# Designing a minibinder for an Asgard SWIM-type domain protein

The target is a SWIM-type domain-containing protein from the Asgard group: MSLPSKEVKMLEKEELTQSDIEYFRSKYGKRFVRALRAVEEGRVLEFLFRPSETTKWIVQGKRRAYLVIPGVFCTCRSFYHSVVMEREVQMCYHLLAQAIAEARNQQKRVESTDAERRDMSAELRRTD

The starting design is a 63-residue minibinder: MLSAREKLFLAIRFLREAGVSPREMYRLHRKYGGELAELIVQRDATEEEIERDVERFVRRHLR

A model of the two together, with the target as the first chain:
């Protein structure tokens, strides 16, 4: 489920060329466009919680936030249906957004507390 | 060694074998799937350990 190292290296460049964009659009389709927009809009968040030093990745949606485990898992519906059950795609756009943001150092880093982590977990469960 | 993907697939199989309906499977994924995924992914878990993790998970969330 992780991006190939070739693709990570392409994303790590200071600027993506038109050829790079065409490559990702061809391979990932609309998921790439949505993922890039999520990154550009600052919706990919990397939380560090203290004192535990626990890290969590969140991708914000319009109506809810999604927990992302890099290269592995997302709480979104597309991950459940298209990645796990139907096995039609290798990743949802939230996983792709997290990978793009991390490779490009464009995630928002948020420091918080373990007490606030529990509140965030409850909020992640509340919506849909 | 089981990959992260193989561990997730085994977890889904064990949930089905425990009688979790398709509707409940999706609800669990949406609300609690991160908890189970984090537990499984962060360990070099055997199939037996994953089965026990799933059994605990079901007891915790499907009462």
């Amino acid at each position: 489920m992780s991006l190939p190292s070739k693709e990570v290296k392409m994303l790590e460049k200071e600027e993506l060329t038109q050829s790079d964009i065409e490559y990702f659009r061809s391979k990932y389709g609309k998921r790439f466009v949505r993922a890039l927009r999520a990154v550009e809009e600052g919706r990919v968040l990397e939380f560090l919680f203290r004192p535990s030093e626990t890290t969590k990745w969140i991708v914000q949606g319009k109506r809810r936030a999604y927990l992302v485990i890099p290269g592995v898992f997302c709480t979104c519906r597309s991950f459940y249906h298209s990645v796990v059950m139907e096995r039609e795609v290798q990743m949802c756009y939230h996983l792709l957004a997290q990978a793009i943001a991390e490779a490009r150092n464009q995630q928002k880093r948020v420091e918080s507390t373990d007490a606030e982590r529990r509140d965030m977990s409850a909020e992640l469960r509340r919506t849909d | 060694m089981l990959s992260a993907r193989e561990k997730l697939f085994l977890a889904i199989r064990f949930l089905r074998e425990a009688g979790v309906s398709p509707r409940e499977m999706y609800r669990l994924h949406r609300k609690y799937g991160g908890e189970l995924a984090e537990l499984i992914v962060q360990r070099d878990a055997t199939e037996e350990e994953i089965e026990r993790d799933v059994e605990r998970f079901v007891r915790r969330h499907l009462r």

The site on the target has a hydrophobic middle, with Leu67, Ile69, Val72 and Phe73 on strands and Phe79, Tyr80 and Val84 on a helix. Around it lie positively charged residues, including Lys56, Arg64, Arg77, Arg87 and Arg125. The binder meets this surface with its first two helices.

Each candidate is made from the running best and compared with it. All structures and binding effects here are computed rather than measured, so they may be mistaken.

1. What does R5N, early in the binder's first helix, do? It is predicted to diminish binding. Arg5 rests against the target's Met1, while the asparagine version has no reliably modelled placement, so there are no new contacts to explain the result. The starting design remains the running best.

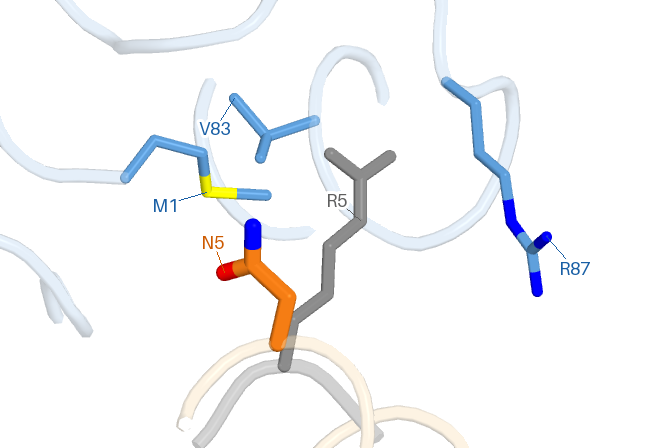
R5N beside target Met1, Val83 and Arg87, with the old side chain gray, the new one orange and target residues blue. In every panel, a dashed line is a polar contact in that particular model; the text counts only contacts that most of the models share.

2. How does Q42T in the second helix fare? Predicted binding is about the same. Neither glutamine nor threonine keeps a lasting contact with the target, which probably explains the indifference. The replacement is not kept.

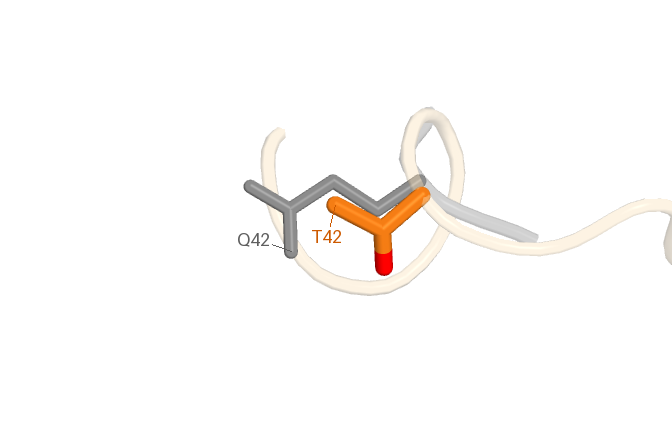
Q42T, with no target residue close enough to draw.

3. What comes of H29L, also in the second helix? This replacement is predicted to boost binding. His29 lies against the target's Phe73, Thr75, Phe79 and Tyr80 and hydrogen-bonds to the backbone of Cys74, Thr75 and Cys76. Leucine keeps only Phe73 and Tyr80, so a nonpolar side chain seems to suit these rings well enough to outweigh the lost bonds. Elsewhere, binder Arg5 gains a hydrogen bond to the target's Gln90 backbone, binder Leu8 and Ala37 reach target Phe79 and Ile69 respectively, and binder Ala4 leaves target Val72. This candidate becomes the running best.

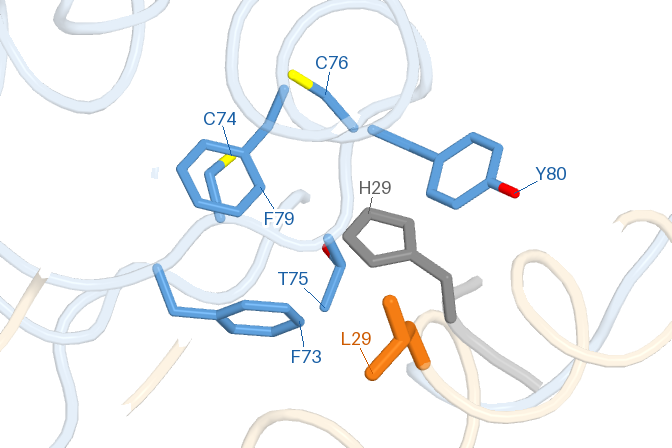
H29L among target Phe73, Cys74, Thr75, Cys76, Phe79 and Tyr80.

4. What happens with G34I, further along that helix? It is predicted to diminish binding sharply. Gly34 only grazes the target's Leu67, Ile69 and Phe73, whereas isoleucine presses against them and Thr75. Yet binder Ala37 and Glu38 come away from target Ile69, and binder Lys31 loses its packing against target Arg125. The added bulk may prop the helix out of position, and glycine stays.

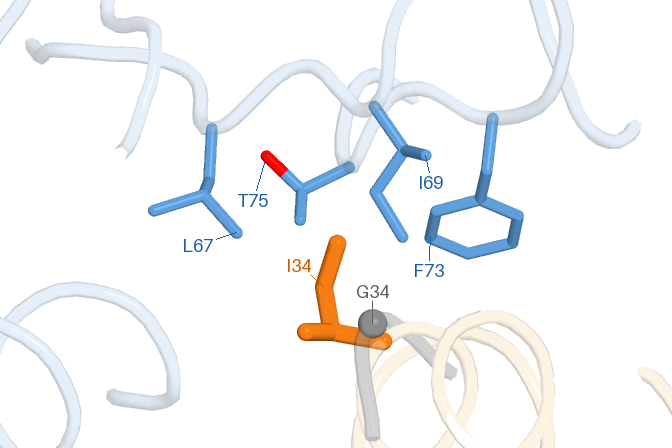
G34I with target Leu67, Ile69, Phe73 and Thr75.

5. How about an aromatic ring there, with G34F? The ring is predicted to diminish binding. It reaches the target's Lys56 and Val68 as well as the residues glycine brushes, but binder Ala37 again loses target Ile69. Hydrophobic neighbours apparently do not guarantee room for a hydrophobic side chain, and the candidate is dropped.

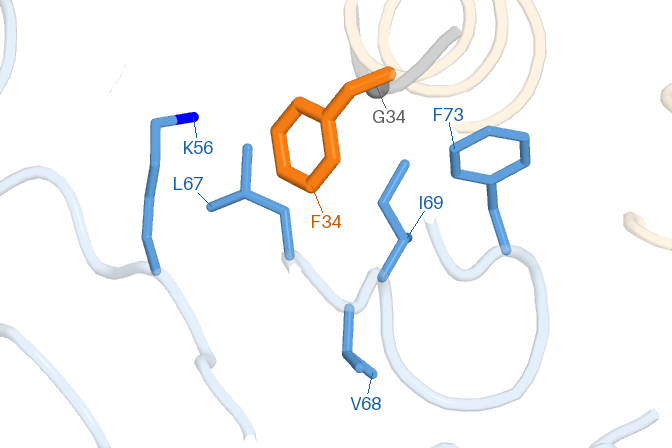
G34F with target Lys56, Leu67, Val68, Ile69 and Phe73.

6. What does R5N do now that the binder carries Leu29? Again it is predicted to diminish binding. Arginine's hydrogen bond to the target's Gln90 backbone gives way to packing and a backbone hydrogen bond at target Met1. Binder Lys31 also loses its hydrogen bond to target Arg125, and binder Ala37 parts from target Ile69. This looks like a poor trade, and Arg5 stays.

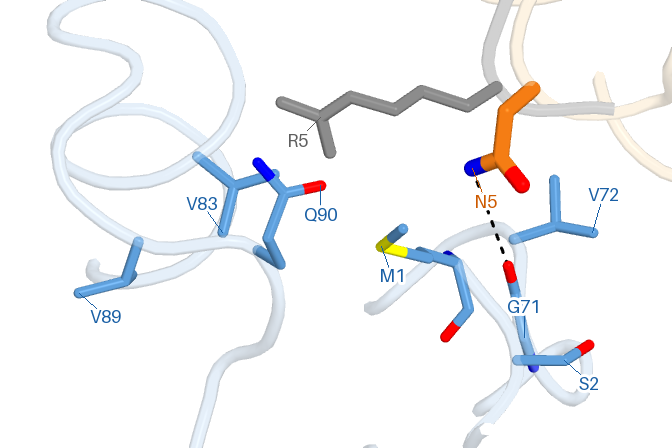
R5N near target Met1, Val72, Val89 and Gln90.

7. What do R16E in the first helix and Y26R in the second do together? The pair is predicted to diminish binding. Position 16 has no stable contact before or after. Tyr26 leans on the target's Arg77 and Tyr80, and arginine holds neither, perhaps because Arg77 repels it. The binder shifts, losing contacts with target Gln90, Val72 and Ile69. Neither replacement can be blamed alone, and both are discarded.

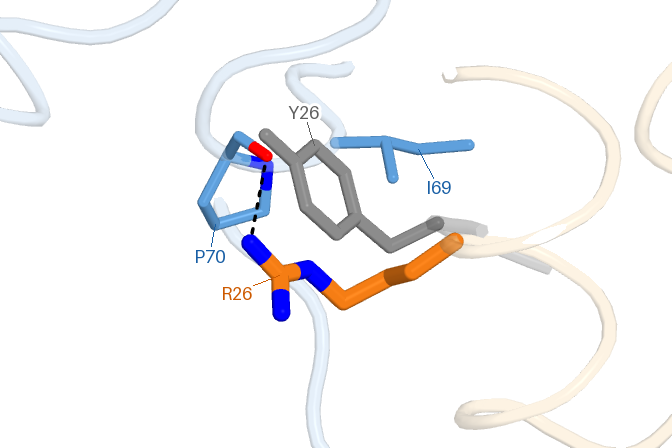
Y26R with target Ile69 and Pro70, the old binder laid onto the new pose.

8. What is the effect of F9E in the first helix? Glutamate here is predicted to diminish binding. Phe9 covers the target's Val83, Val84 and Arg87, while Glu9 merely skims Val89 and forms no salt bridge with Arg87. The binder's Arg5 and Ala37 also lose their links to target Gln90 and Ile69. The valines probably favor a nonpolar ring over a charge, and Phe9 is retained.

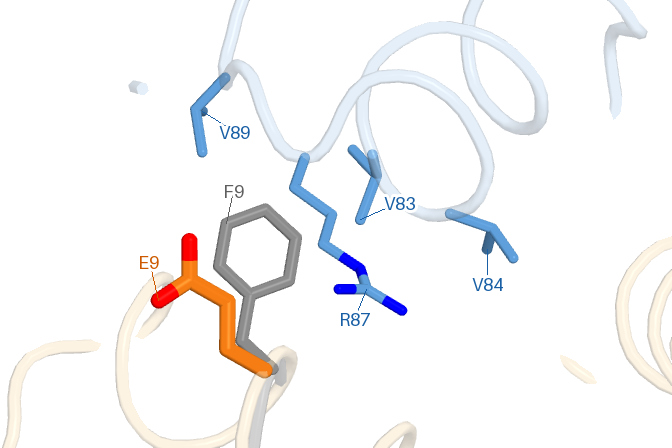
F9E with target Val83, Val84, Arg87 and Val89.

9. Where does L29A lead? It is predicted to diminish binding greatly. Leu29 sits against the target's Phe73 and Tyr80, and with alanine the binder cannot be placed with any certainty. Taken with the histidine result, this suggests that the position needs size as well as nonpolar character. Leucine stays.

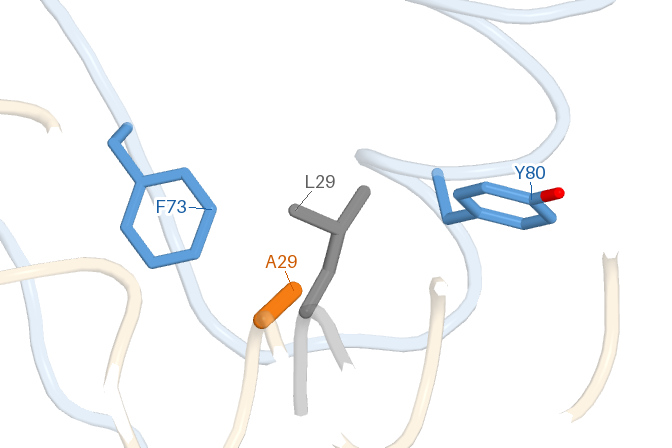
L29A beside target Phe73 and Tyr80.

10. How does the second helix take E38L? The replacement is predicted to diminish binding. Both side chains touch the target's Ile69, but only glutamate forms a salt bridge with its Lys56. Losing that charge pair is the likely cost, although binder Leu8 and Ala37 also slip off target Val72 and Ile69. The running best keeps Glu38.

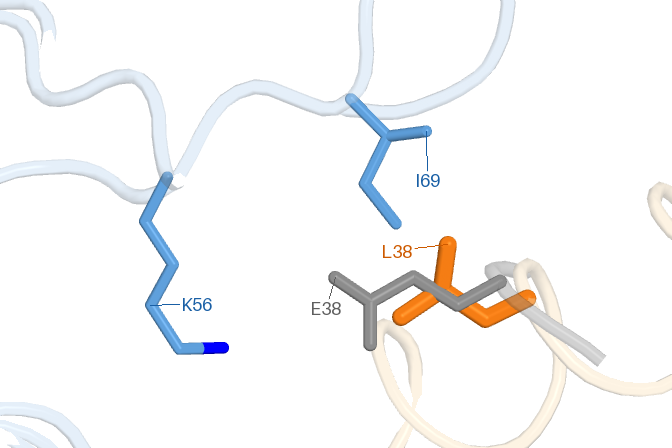
E38L with target Lys56 and Ile69.

11. What about R30Q, in the same helix? It leaves predicted binding essentially unchanged. Arg30 touches the target's Thr127 and sits near the like charge of its Arg64. Glutamine removes that repulsion and hydrogen-bonds to target Thr127 and the Leu124 backbone. Such bonds may do little more than replace bonds to water, and the candidate is not carried forward.

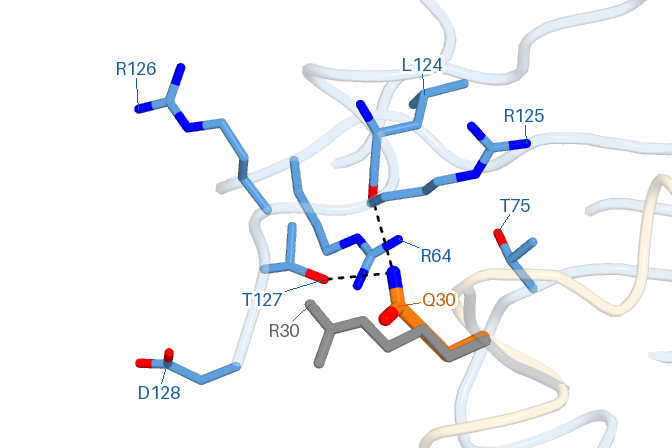
R30Q near target Arg64, Leu124 and Thr127.

12. And R30H? Predicted binding holds about level. Histidine keeps arginine's contact with target Thr127 and hydrogen-bonds to the backbone of target Thr75 and Arg126, while binder Arg5 gains a hydrogen bond to target Gln90. Trading the positive charge for polar contacts appears insufficient, and the running best is unchanged.

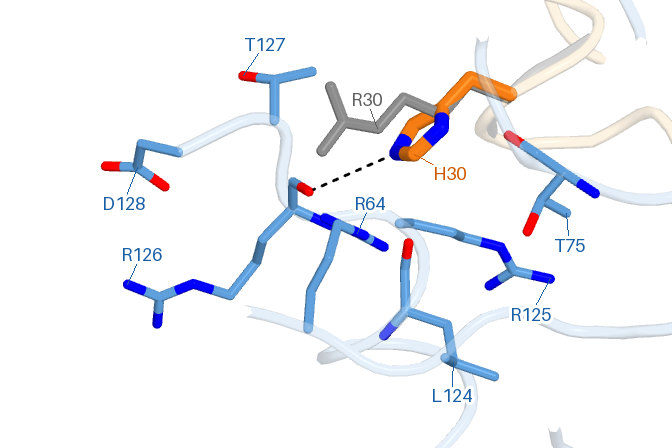
R30H near target Arg64, Thr75, Arg126 and Thr127.

13. What does R5Y do in the first helix? Tyrosine is predicted to diminish binding severely. The hydrogen bond to the target's Gln90 backbone disappears, the ring hardly reaches its Met1, and binder Ala37 loses target Ile69. Both asparagine and tyrosine may lack the flexible reach or charge of arginine, though the contacts do not explain the size of this drop. Arg5 remains.

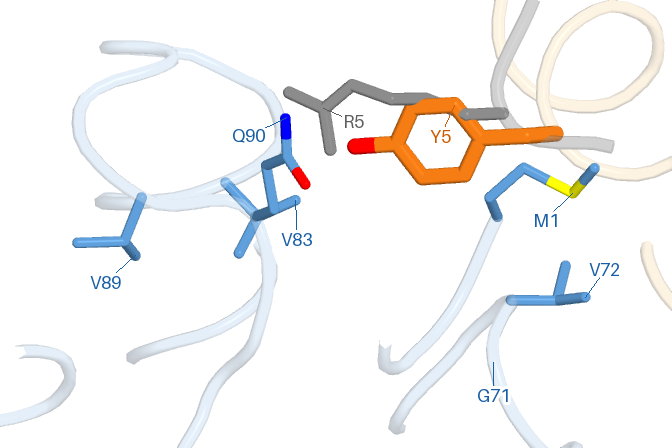
R5Y near target Met1, Val72, Val89 and Gln90.

14. How do L8F and R30F, one in each contacting helix, fare together? They are predicted to boost binding. Phe8 keeps leucine's contacts with the target's Val72 and Phe79 and adds Phe73. Phe30 lies against target Arg64, Arg125, Arg126 and Thr127, replacing a like charge with a ring, a common partner for arginine. Binder Arg5 also settles against target Gln90. Either replacement or both could be responsible, and both enter the running best.

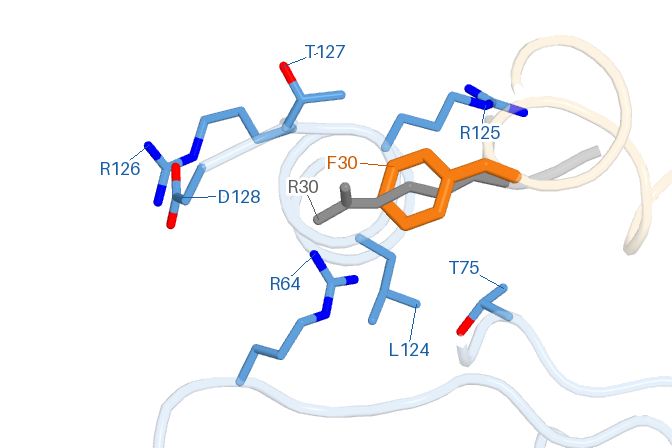
R30F among target Arg64, Arg125, Arg126 and Thr127.

15. What does G34I do in this new setting? Once more it is predicted to diminish binding steeply. Isoleucine turns glycine's light touch into packing against target Leu67, Phe73 and Thr75. Binder Met25 moves from target Tyr80 to Met85 and binder Leu29 gains target Val84, while binder Tyr26 and Phe30 lose target Arg77 and Arg64. This again suggests a helix displaced by crowding, and Gly34 stays.

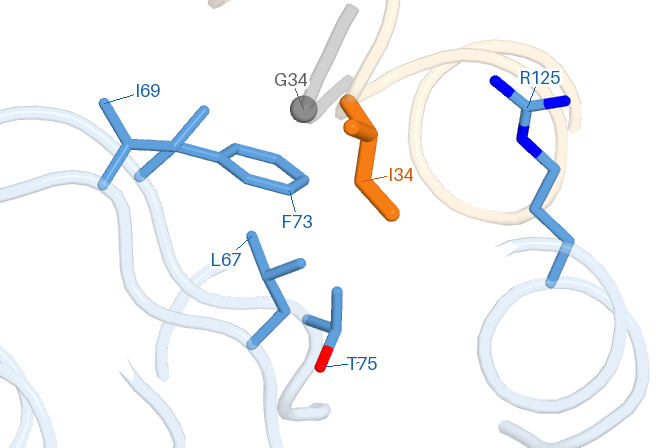
G34I with target Leu67, Ile69, Phe73, Thr75 and Arg125.

16. What follows from A37V, about a helical turn further on? Valine is predicted to boost binding. It keeps alanine's contacts with the target's Ile69 and Phe73 and adds Val72, so there seems to be room here for a small branched side chain. Among other gains, binder Phe8 reaches target Val84 and binder Phe30 reaches target Thr75. This candidate takes over as the running best.

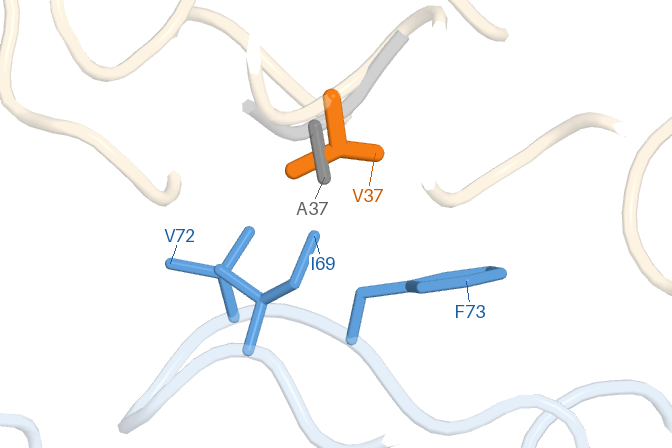
A37V with target Ile69, Val72 and Phe73.

17. How does Y26Q in the second helix compare? It makes little difference to predicted binding. Glutamine keeps tyrosine's contact with target Tyr80, loses Arg77 and hydrogen-bonds to His81, while binder Phe30 lets go of target Thr75. The gains and losses may roughly cancel, and Tyr26 is retained.

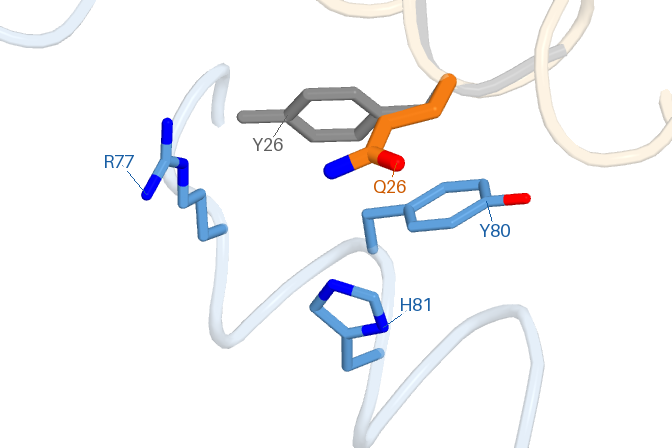
Y26Q with target Arg77, Tyr80 and His81.

The best design overall is candidate 16, carrying L8F, H29L, R30F and A37V: MLSAREKFFLAIRFLREAGVSPREMYRLLFKYGGELVELIVQRDATEEEIERDVERFVRRHLR

Together, these replacements are predicted to boost binding greatly over the starting design, and the interface is modelled with confidence.

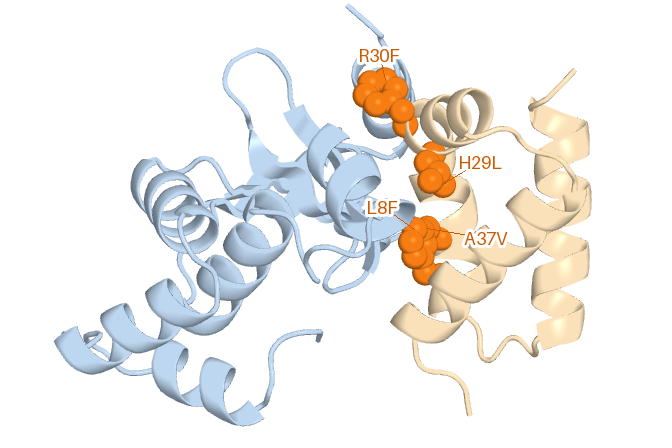
The final complex, with the target pale blue, the binder pale orange and the side chains that differ from the start as orange spheres.

For this target, the predictions favor well-fitted hydrophobic side chains around its Phe73. That means leucine at binder position 29, against target Phe73 and Tyr80, and valine at 37, over target Ile69, Val72 and Phe73. They also favor phenylalanine at binder position 9, beside target Val84, and phenylalanines at 8 and 30, judged only as a pair, facing the target's aromatic patch and its arginines respectively. Among polar contacts, they favor binder Arg5 reaching the target's Gln90 backbone and binder Glu38 pairing with target Lys56. Binder position 26 accepts tyrosine or glutamine, and position 42 glutamine or threonine.

The predictions argue most strongly against bulk at binder Gly34, alanine at 29 and tyrosine at 5. They also disfavor asparagine at 5, glutamate at 9, leucine at 38, and R16E combined with Y26R. Added bulk appears to pay only where the rest of the interface can stay seated.